Biochemist: The target is the DUF222 domain-containing protein from Mycobacterium, and the binder is a 67-residue minibinder.
Target sequence: MEQLLKRVEKGSQVRGSDDDRVLEELKLHRDATPEGDLRSALAWLCNAQSRITSSPTTAHSREVLLAAYEVKRILATAGGTRR
Starting binder sequence: MSLVDFAKVAAQAAIQGDEGLMDRTIRDFKKEHPEVSEEKIKRLESAAYDFAGANMSMDEVMEIVDS

Co-folded model of the target and the binder:
């Protein structure tokens, strides 16, 4: 998951063919995740990633980065750390 | 709502240009957390707009949260 999120963050700044693979991998993680905060954040990230692929605007790029941050925050909390 | 949650929602509002959401979020957060200085809330609001405009990174926003 962490390396996938780094690819998301890099792709939001540099468009490339990897964007479609990143989206498909994010969807697999979303679909494997039980209902809850993490799945909701992954769904948001999937939607944002899809928008940047279709229309690479600054707003879409910033939303991808924000959604990726939220996923990272939840994963850190699930690891037993809430700092 | 935590300070991290506030920074997140403020960033969402700034990205979307939703001034109503921004104003409600600030009002509600001030009411819930009177111990947080108004100056810090104002810094985070400004940071949200800077993030939305690609003038500040998410790491930089979190430095303000943690300050």
């Amino acid at each position: 998951m962490e390396q996938l999120l780094k690819r998301v963050e890099k792709g939001s700044q540099v468009r490339g063919s990897d964007d479609d693979r990143v989206l498909e991998e994010l969807k697999l993680h979303r679909d494997a995740t039980p209902e809850g905060d993490l799945r909701s954040a992954l769904a948001w990230l999937c939607n944002a990633q899809s928008r940047i692929t279709s229309s690479p605007t600054t707003a879409h790029s910033r939303e991808v980065l924000l959604a990726a941050y939220e996923v990272k925050r939840i994963l850190a909390t699930a690891g037993g750390t809430r700092r | 709502m935590s300070l991290v949650d506030f920074a997140k929602v403020a960033a969402q509002a700034a990205i979307q240009g939703d001034e109503g959401l921004m104003d409600r979020t600030i009002r509600d957060f001030k009411k819930e957390h009177p111990e947080v200085s108004e100056e810090k809330i104002k810094r985070l609001e400004s940071a949200a707009y800077d993030f939305a405009g690609a003038n500040m990174s998410m790491d930089e926003v979190m430095e303000i949260v943690d300050s």
Everything we say about structure or binding is computed, not measured: the complexes are predicted, and the variants are compared by how their modelled interfaces score. Take K8→R first. K8 sits on the binder's helix 1, where it lies against target L66 and E70, forms a salt bridge with E70, and has the like charge of target R73 nearby. Is K8→R predicted to reduce binding to the target?

Structural biologist: No, predicted binding holds at about the same level, so the starting design remains the working design. R8 keeps the salt bridge with E70 and the contact with L66, and it adds contact with target W44. R73 is still close by, and the binder's Q12 loses its contact with L66. The swap keeps the positive charge, which probably explains why so little changes.

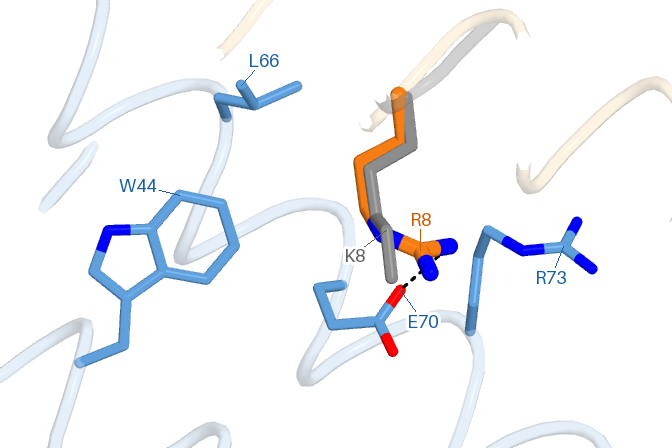
Close-up of K8→R, with the old side chain in gray, the new one in orange, and target residues W44, L66, E70 and R73 in blue. These views use one predicted model apiece and draw its polar contacts as dashes; the text counts only contacts that most of the models share.

Biochemist: Now Q12→F, one turn further along helix 1. Q12 is a polar residue resting on two greasy target residues, W44 and L66. Would this variant be predicted to bind the target more tightly or more loosely than the working design?

Structural biologist: More tightly, by the prediction, and Q12→F becomes part of the working design. F12 stays against W44 but gives up L66, while the binder's unchanged Q16 gains a hydrogen bond to target E63. A likely reason is that an aromatic ring suits a tryptophan neighbor better than an amide does.

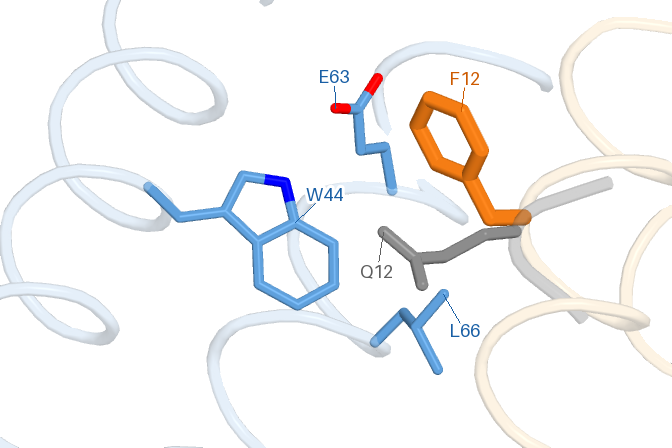
Close-up of Q12→F with target residues W44, E63 and L66.

Biochemist: Next is a double mutation, Q16→Y + D59→E. Q16, on helix 1, has that hydrogen bond to target E63. D59, on helix 4, only grazes target Y69. Does the pair give the binder better predicted affinity than the working design has?

Structural biologist: Yes, better predicted affinity, and both mutations are carried forward. Y16 keeps the hydrogen bond to E63 and now also lies against A59, H60 and E63. E59 makes fuller contact with Y69 and forms a salt bridge with target K72. Elsewhere, K8 picks up W44 and F12 picks up E63, while A54 loses R62. My inference is that the larger tyrosine covers more surface and that the longer acid reaches a lysine, but the two were changed together, so neither can take the credit alone.

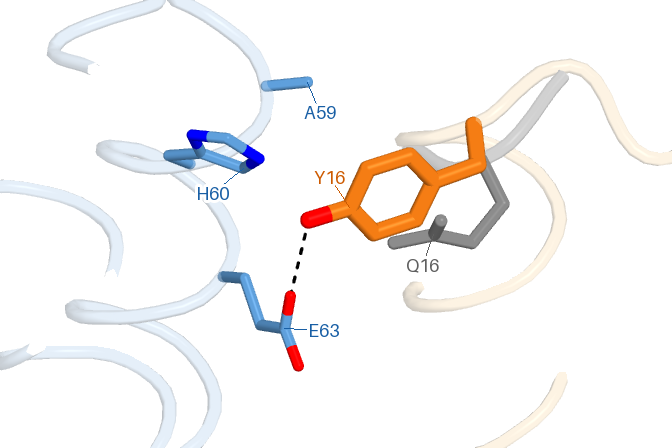
Close-up of Q16→Y with target residues A59, H60 and E63.

Biochemist: Another pair, both on helix 1: K8→P + F12→L. In the working design K8 touches W44 and has its salt bridge with E70, and F12 lies against E63. In what direction, if any, would this pair move predicted binding?

Structural biologist: Downward, so the working design stays as it was. P8 has only marginal contact with L66 and E70, and the salt bridge is gone. L12 keeps E63 and gains L66, yet the binder's I15 loses L66. Proline carries no charge to offer E70, and it tends to disrupt a helix, so it is a plausible culprit. Still, the pair doesn't separate its effect from that of the leucine.

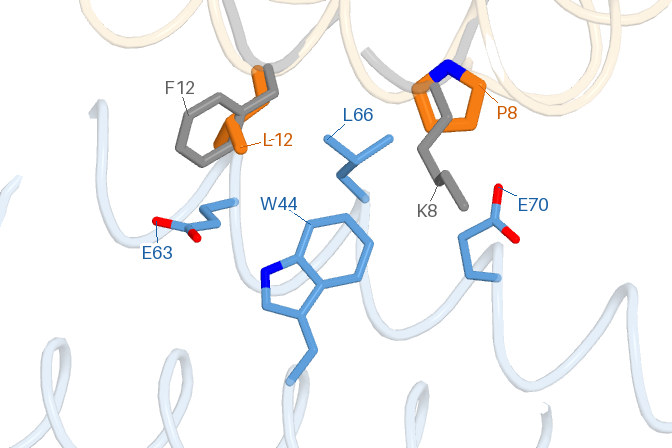
Close-up of K8→P + F12→L with target residues W44, E63, L66 and E70.

Biochemist: Consider E39→S, on helix 3. E39 has no lasting contact with the target. Should this mutation go into the affinity-maturation round?

Structural biologist: It's optional; predicted binding seems unaffected, and the working design is unchanged. S39 doesn't touch the target either. There are small shifts elsewhere: A54 regains R62, and E59 comes near the like charge of target E9. A residue that makes no contact before or after the change would be expected to matter little.

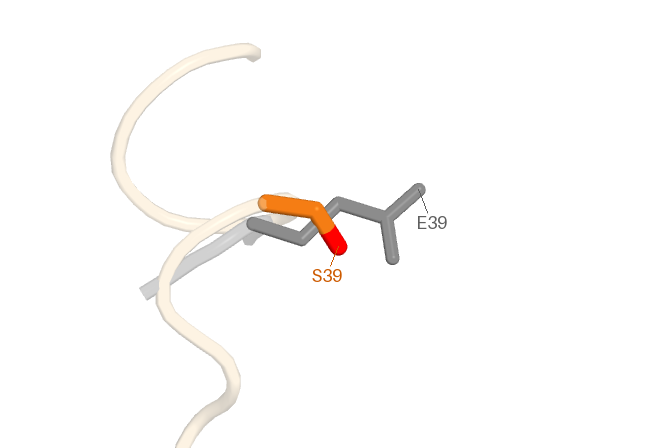
Close-up of E39→S, where no target residue is close enough to be drawn.

Biochemist: Its neighbor, then: E38→D, also on helix 3 and also without a steady target contact. Is it predicted to reduce binding?

Structural biologist: No, predicted binding holds, and the working design stays put. D38 is as detached from the target as E38 was. The mutation keeps the negative charge and only shortens the side chain, away from the interface, so a neutral result makes sense.

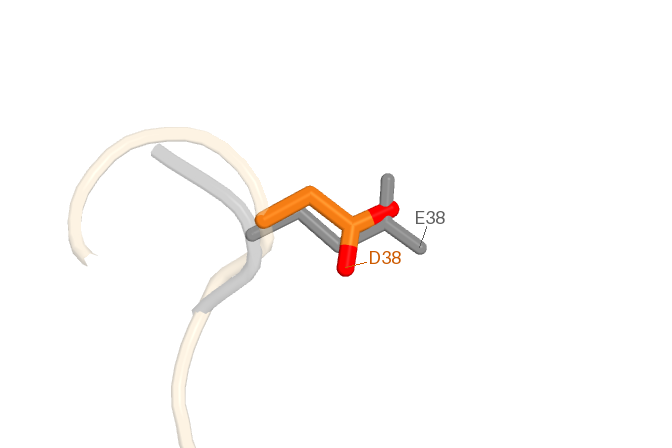
Close-up of E38→D, where no target residue is close enough to be drawn.

Biochemist: Back to helix 4, with E59→K. E59 lies against target Y69 and forms the salt bridge with target K72. Would the lysine variant be predicted to bind more tightly or more loosely than the working design?

Structural biologist: Much more loosely, by the prediction, so E59 stays. K59 has only slight contact with Y69, the salt bridge is gone, and I15 loses L66 over on helix 1. The simplest inference is charge: this mutation puts a positive side chain where the target already presents one, K72.

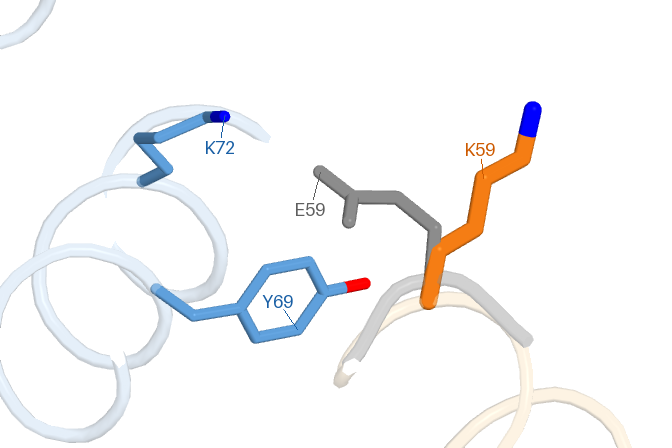
Close-up of E59→K with target residues Y69 and K72.

Biochemist: One position earlier on helix 4 is M58, which rests on target L66 and Y69. Does M58→W give better predicted affinity than the working design has?

Structural biologist: No, far poorer predicted affinity, and M58 is retained. W58 touches the same two residues, L66 and Y69, so the loss isn't at its own contacts. It shows up around them: I15 loses L66, E59 loses its salt bridge with K72, and M62 loses Y69, with only A54's contact with R62 gained. Tryptophan is much bulkier than methionine, and it may be pushing its neighbors out of place.

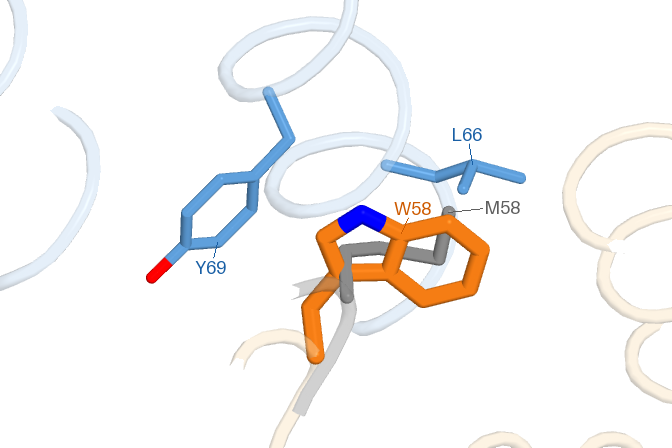
Close-up of M58→W with target residues L66 and Y69.

Biochemist: I15→Y brings us back to helix 1. I15 is in contact with target A59, R62 and L66. In what direction, if any, would the tyrosine move predicted binding?

Structural biologist: Sharply downward, and I15 stays in the working design. The model can't settle on a trustworthy placement for this variant, so there are no new contacts to read. One inference is that a larger, more polar side chain doesn't suit the space isoleucine fills, but without a reliable pose that remains tentative.

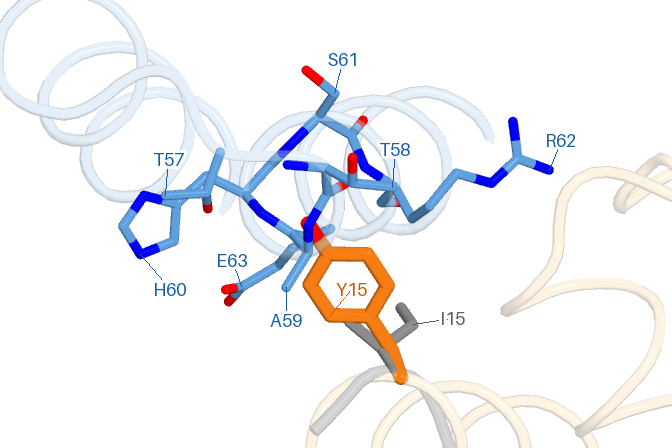
Close-up of I15→Y, laid onto the earlier design's pose, with target residues T57, T58, A59, H60, S61, R62 and E63.

Biochemist: Then a double mutation at the same spot, I15→L + Y16→L. I15 has the contacts just described, and Y16 lies against A59, H60 and E63 with its hydrogen bond to E63. Should this pair go into the affinity-maturation round?

Structural biologist: No; it seems to undermine predicted binding severely, and the working design keeps both residues. Here too the model gives no dependable placement, so the contacts can't explain the result. Leucine at 16 has no hydroxyl with which to keep the hydrogen bond to E63, which may contribute. Leucine at 15 is a milder change, but the pair can't tell us how the loss divides.

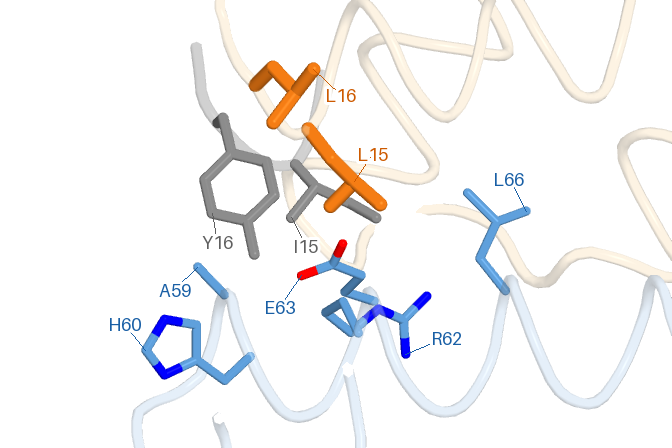
Close-up of I15→L + Y16→L with target residues A59, H60, R62, E63 and L66.

Biochemist: A52→G sits near the end of helix 3, where A52 makes only a faint contact with target R62. Is it predicted to reduce binding?

Structural biologist: No, predicted binding holds, and the working design is unchanged. G52 has the same faint contact with R62, and nearby A54 gains one with that residue. Only a methyl group is removed, from a place that offered the target little.

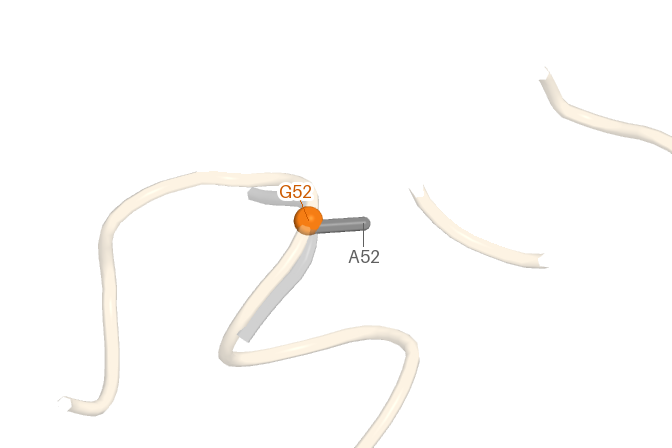
Close-up of A52→G, where no target residue is close enough to be drawn.

Biochemist: K8→R comes up again, now with F12, Y16 and E59 in place. In this setting K8 touches W44 and E70 and forms the salt bridge with E70. Would the variant be predicted to bind more tightly or more loosely than the working design?

Structural biologist: More tightly this time, by the prediction, and R8 joins the working design. It keeps W44, E70 and the salt bridge, and adds L66, despite having R73's like charge close by. A54 also gains R62. Arginine's larger, flatter head group may cover W44 and L66 better while still pairing with E70. Why the same mutation was neutral in the starting design isn't clear from the contacts; the altered neighbors may matter.

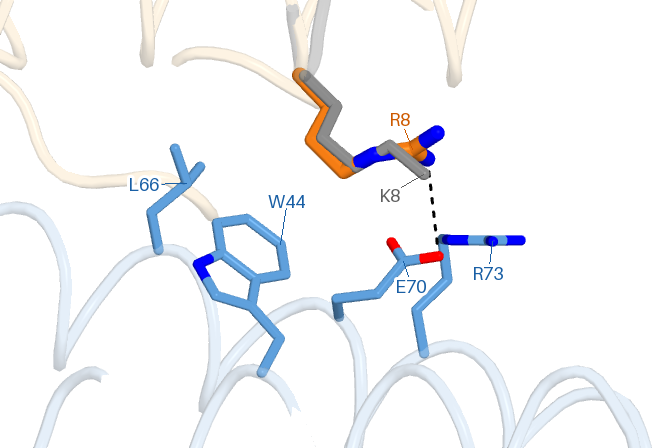
Close-up of K8→R in the later design, with target residues W44, L66, E70 and R73.

Biochemist: Next, E39→S + A54→G. E39 still has no steady target contact, while A54, in the loop between helices 3 and 4, lies against target R62. Does this pair give better predicted affinity than the working design has?

Structural biologist: No, about equal predicted affinity, so neither mutation is carried forward. S39 remains clear of the target, and G54 keeps only a trace of the contact with R62. Alanine's methyl group is small, so its contact there probably contributes little.

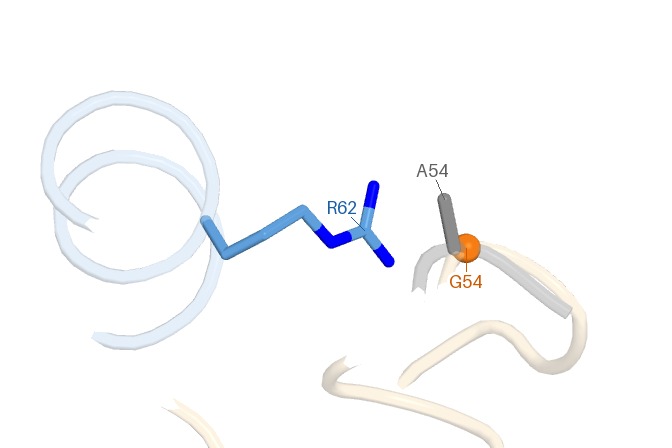
Close-up of A54→G with target residue R62.

Biochemist: R8→N tests the new arginine. R8 lies against W44, L66 and E70, with its salt bridge to E70 and R73 nearby. In what direction, if any, would asparagine move predicted binding?

Structural biologist: Downward, and R8 stays. N8 still touches W44 and has a hydrogen bond to E70, but the salt bridge and the contact with L66 are lost. I15 also loses L66, A54 loses R62, and the backbone hydrogen bond from M56 to R62 disappears. Asparagine is shorter and uncharged, so it likely makes a weaker partner for E70.

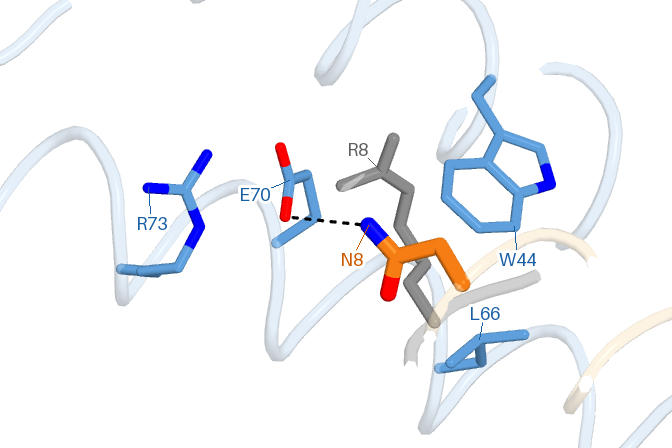
Close-up of R8→N with target residues W44, L66, E70 and R73.

Biochemist: Now E39→S + N55→L. N55 is in the same loop as A54, and neither E39 nor N55 has a steady target contact. Should this pair go into the affinity-maturation round?

Structural biologist: It's optional; predicted binding seems unaffected, and the working design stands. Neither S39 nor L55 finds a lasting contact. Adding a greasy side chain brings little if it has no target surface to cover.

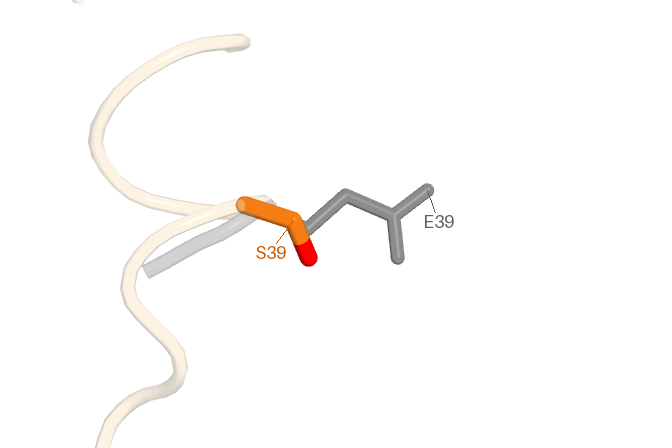
Close-up of E39→S in the later design, where no target residue is close enough to be drawn.

Biochemist: Last is F12→R + Y16→N, both on helix 1. F12 lies against target E63, and Y16 contacts A59, H60 and E63 with a hydrogen bond to E63. Is the pair predicted to reduce binding?

Structural biologist: Yes, it reduces it severely, and the working design keeps F12 and Y16. R12 does gain a salt bridge with E63 and contact with W44, but N16 barely reaches E63. V4 loses R73, I15 loses L66, and E59 loses Y69. The new salt bridge evidently doesn't make up for the rest; losing two aromatic side chains is a reasonable suspect, though their shares can't be separated.

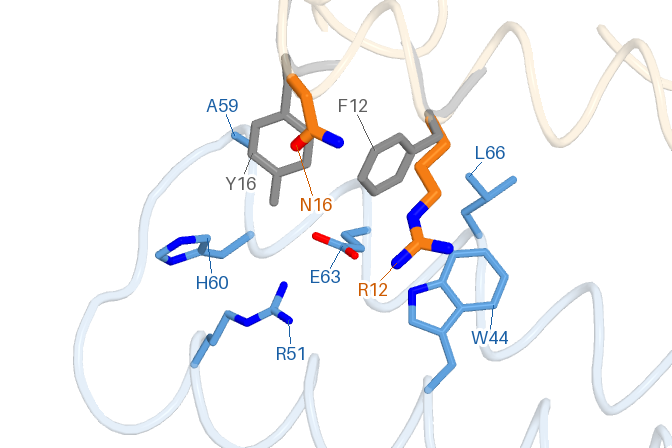
Close-up of F12→R + Y16→N with target residues W44, R51, A59, H60, E63 and L66.

Biochemist: So which design is best overall?

Structural biologist: The one carrying K8→R, Q12→F, Q16→Y and D59→E, which is predicted to bind far better than the starting design.
Final binder sequence: MSLVDFARVAAFAAIYGDEGLMDRTIRDFKKEHPEVSEEKIKRLESAAYDFAGANMSMEEVMEIVDS

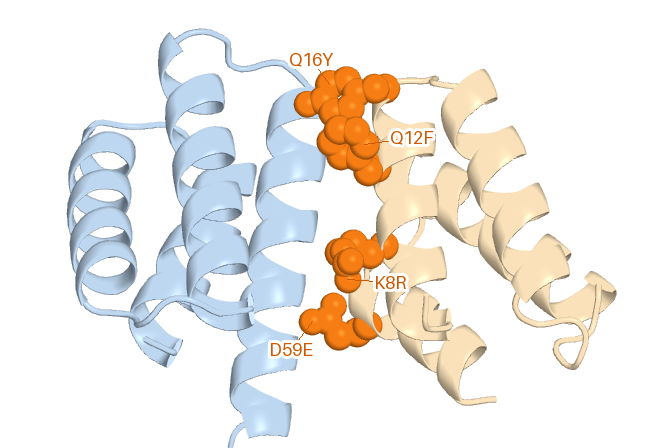
The whole final complex, with the target in pale blue, the binder in pale orange, and the side chains that differ from the start shown as orange spheres.

Biochemist: What does this target want from a binder?

Structural biologist: The predictions favor a helix 1 that combines charge with greasy and aromatic surface. Position 8 wants a long, positive side chain for E70, with arginine at least as good as lysine; asparagine weakens it. Position 12 favors phenylalanine over glutamine; leucine and arginine appeared only in losing pairs, so the case against them is less certain. Position 15 wants isoleucine, beside A59, R62 and L66, and tyrosine is strongly disfavored there. Tyrosine looks good at 16, next to A59, H60 and E63, but it was never tested alone.

On helix 4, keep methionine at 58, since tryptophan seems to disturb its surroundings, and keep a negative charge at 59 to face K72. Glutamate's edge over aspartate there is unproven, because it arrived together with Y16. M62, on Y69, and F51, on R62, L65 and L66, also line the final interface, but neither was varied.

Positions 38, 39, 52, 54 and 55 tolerated the changes tried, so they look like poor places to seek affinity. Above all, avoid placing a positive charge opposite K72, and don't count on one new salt bridge to pay for lost packing.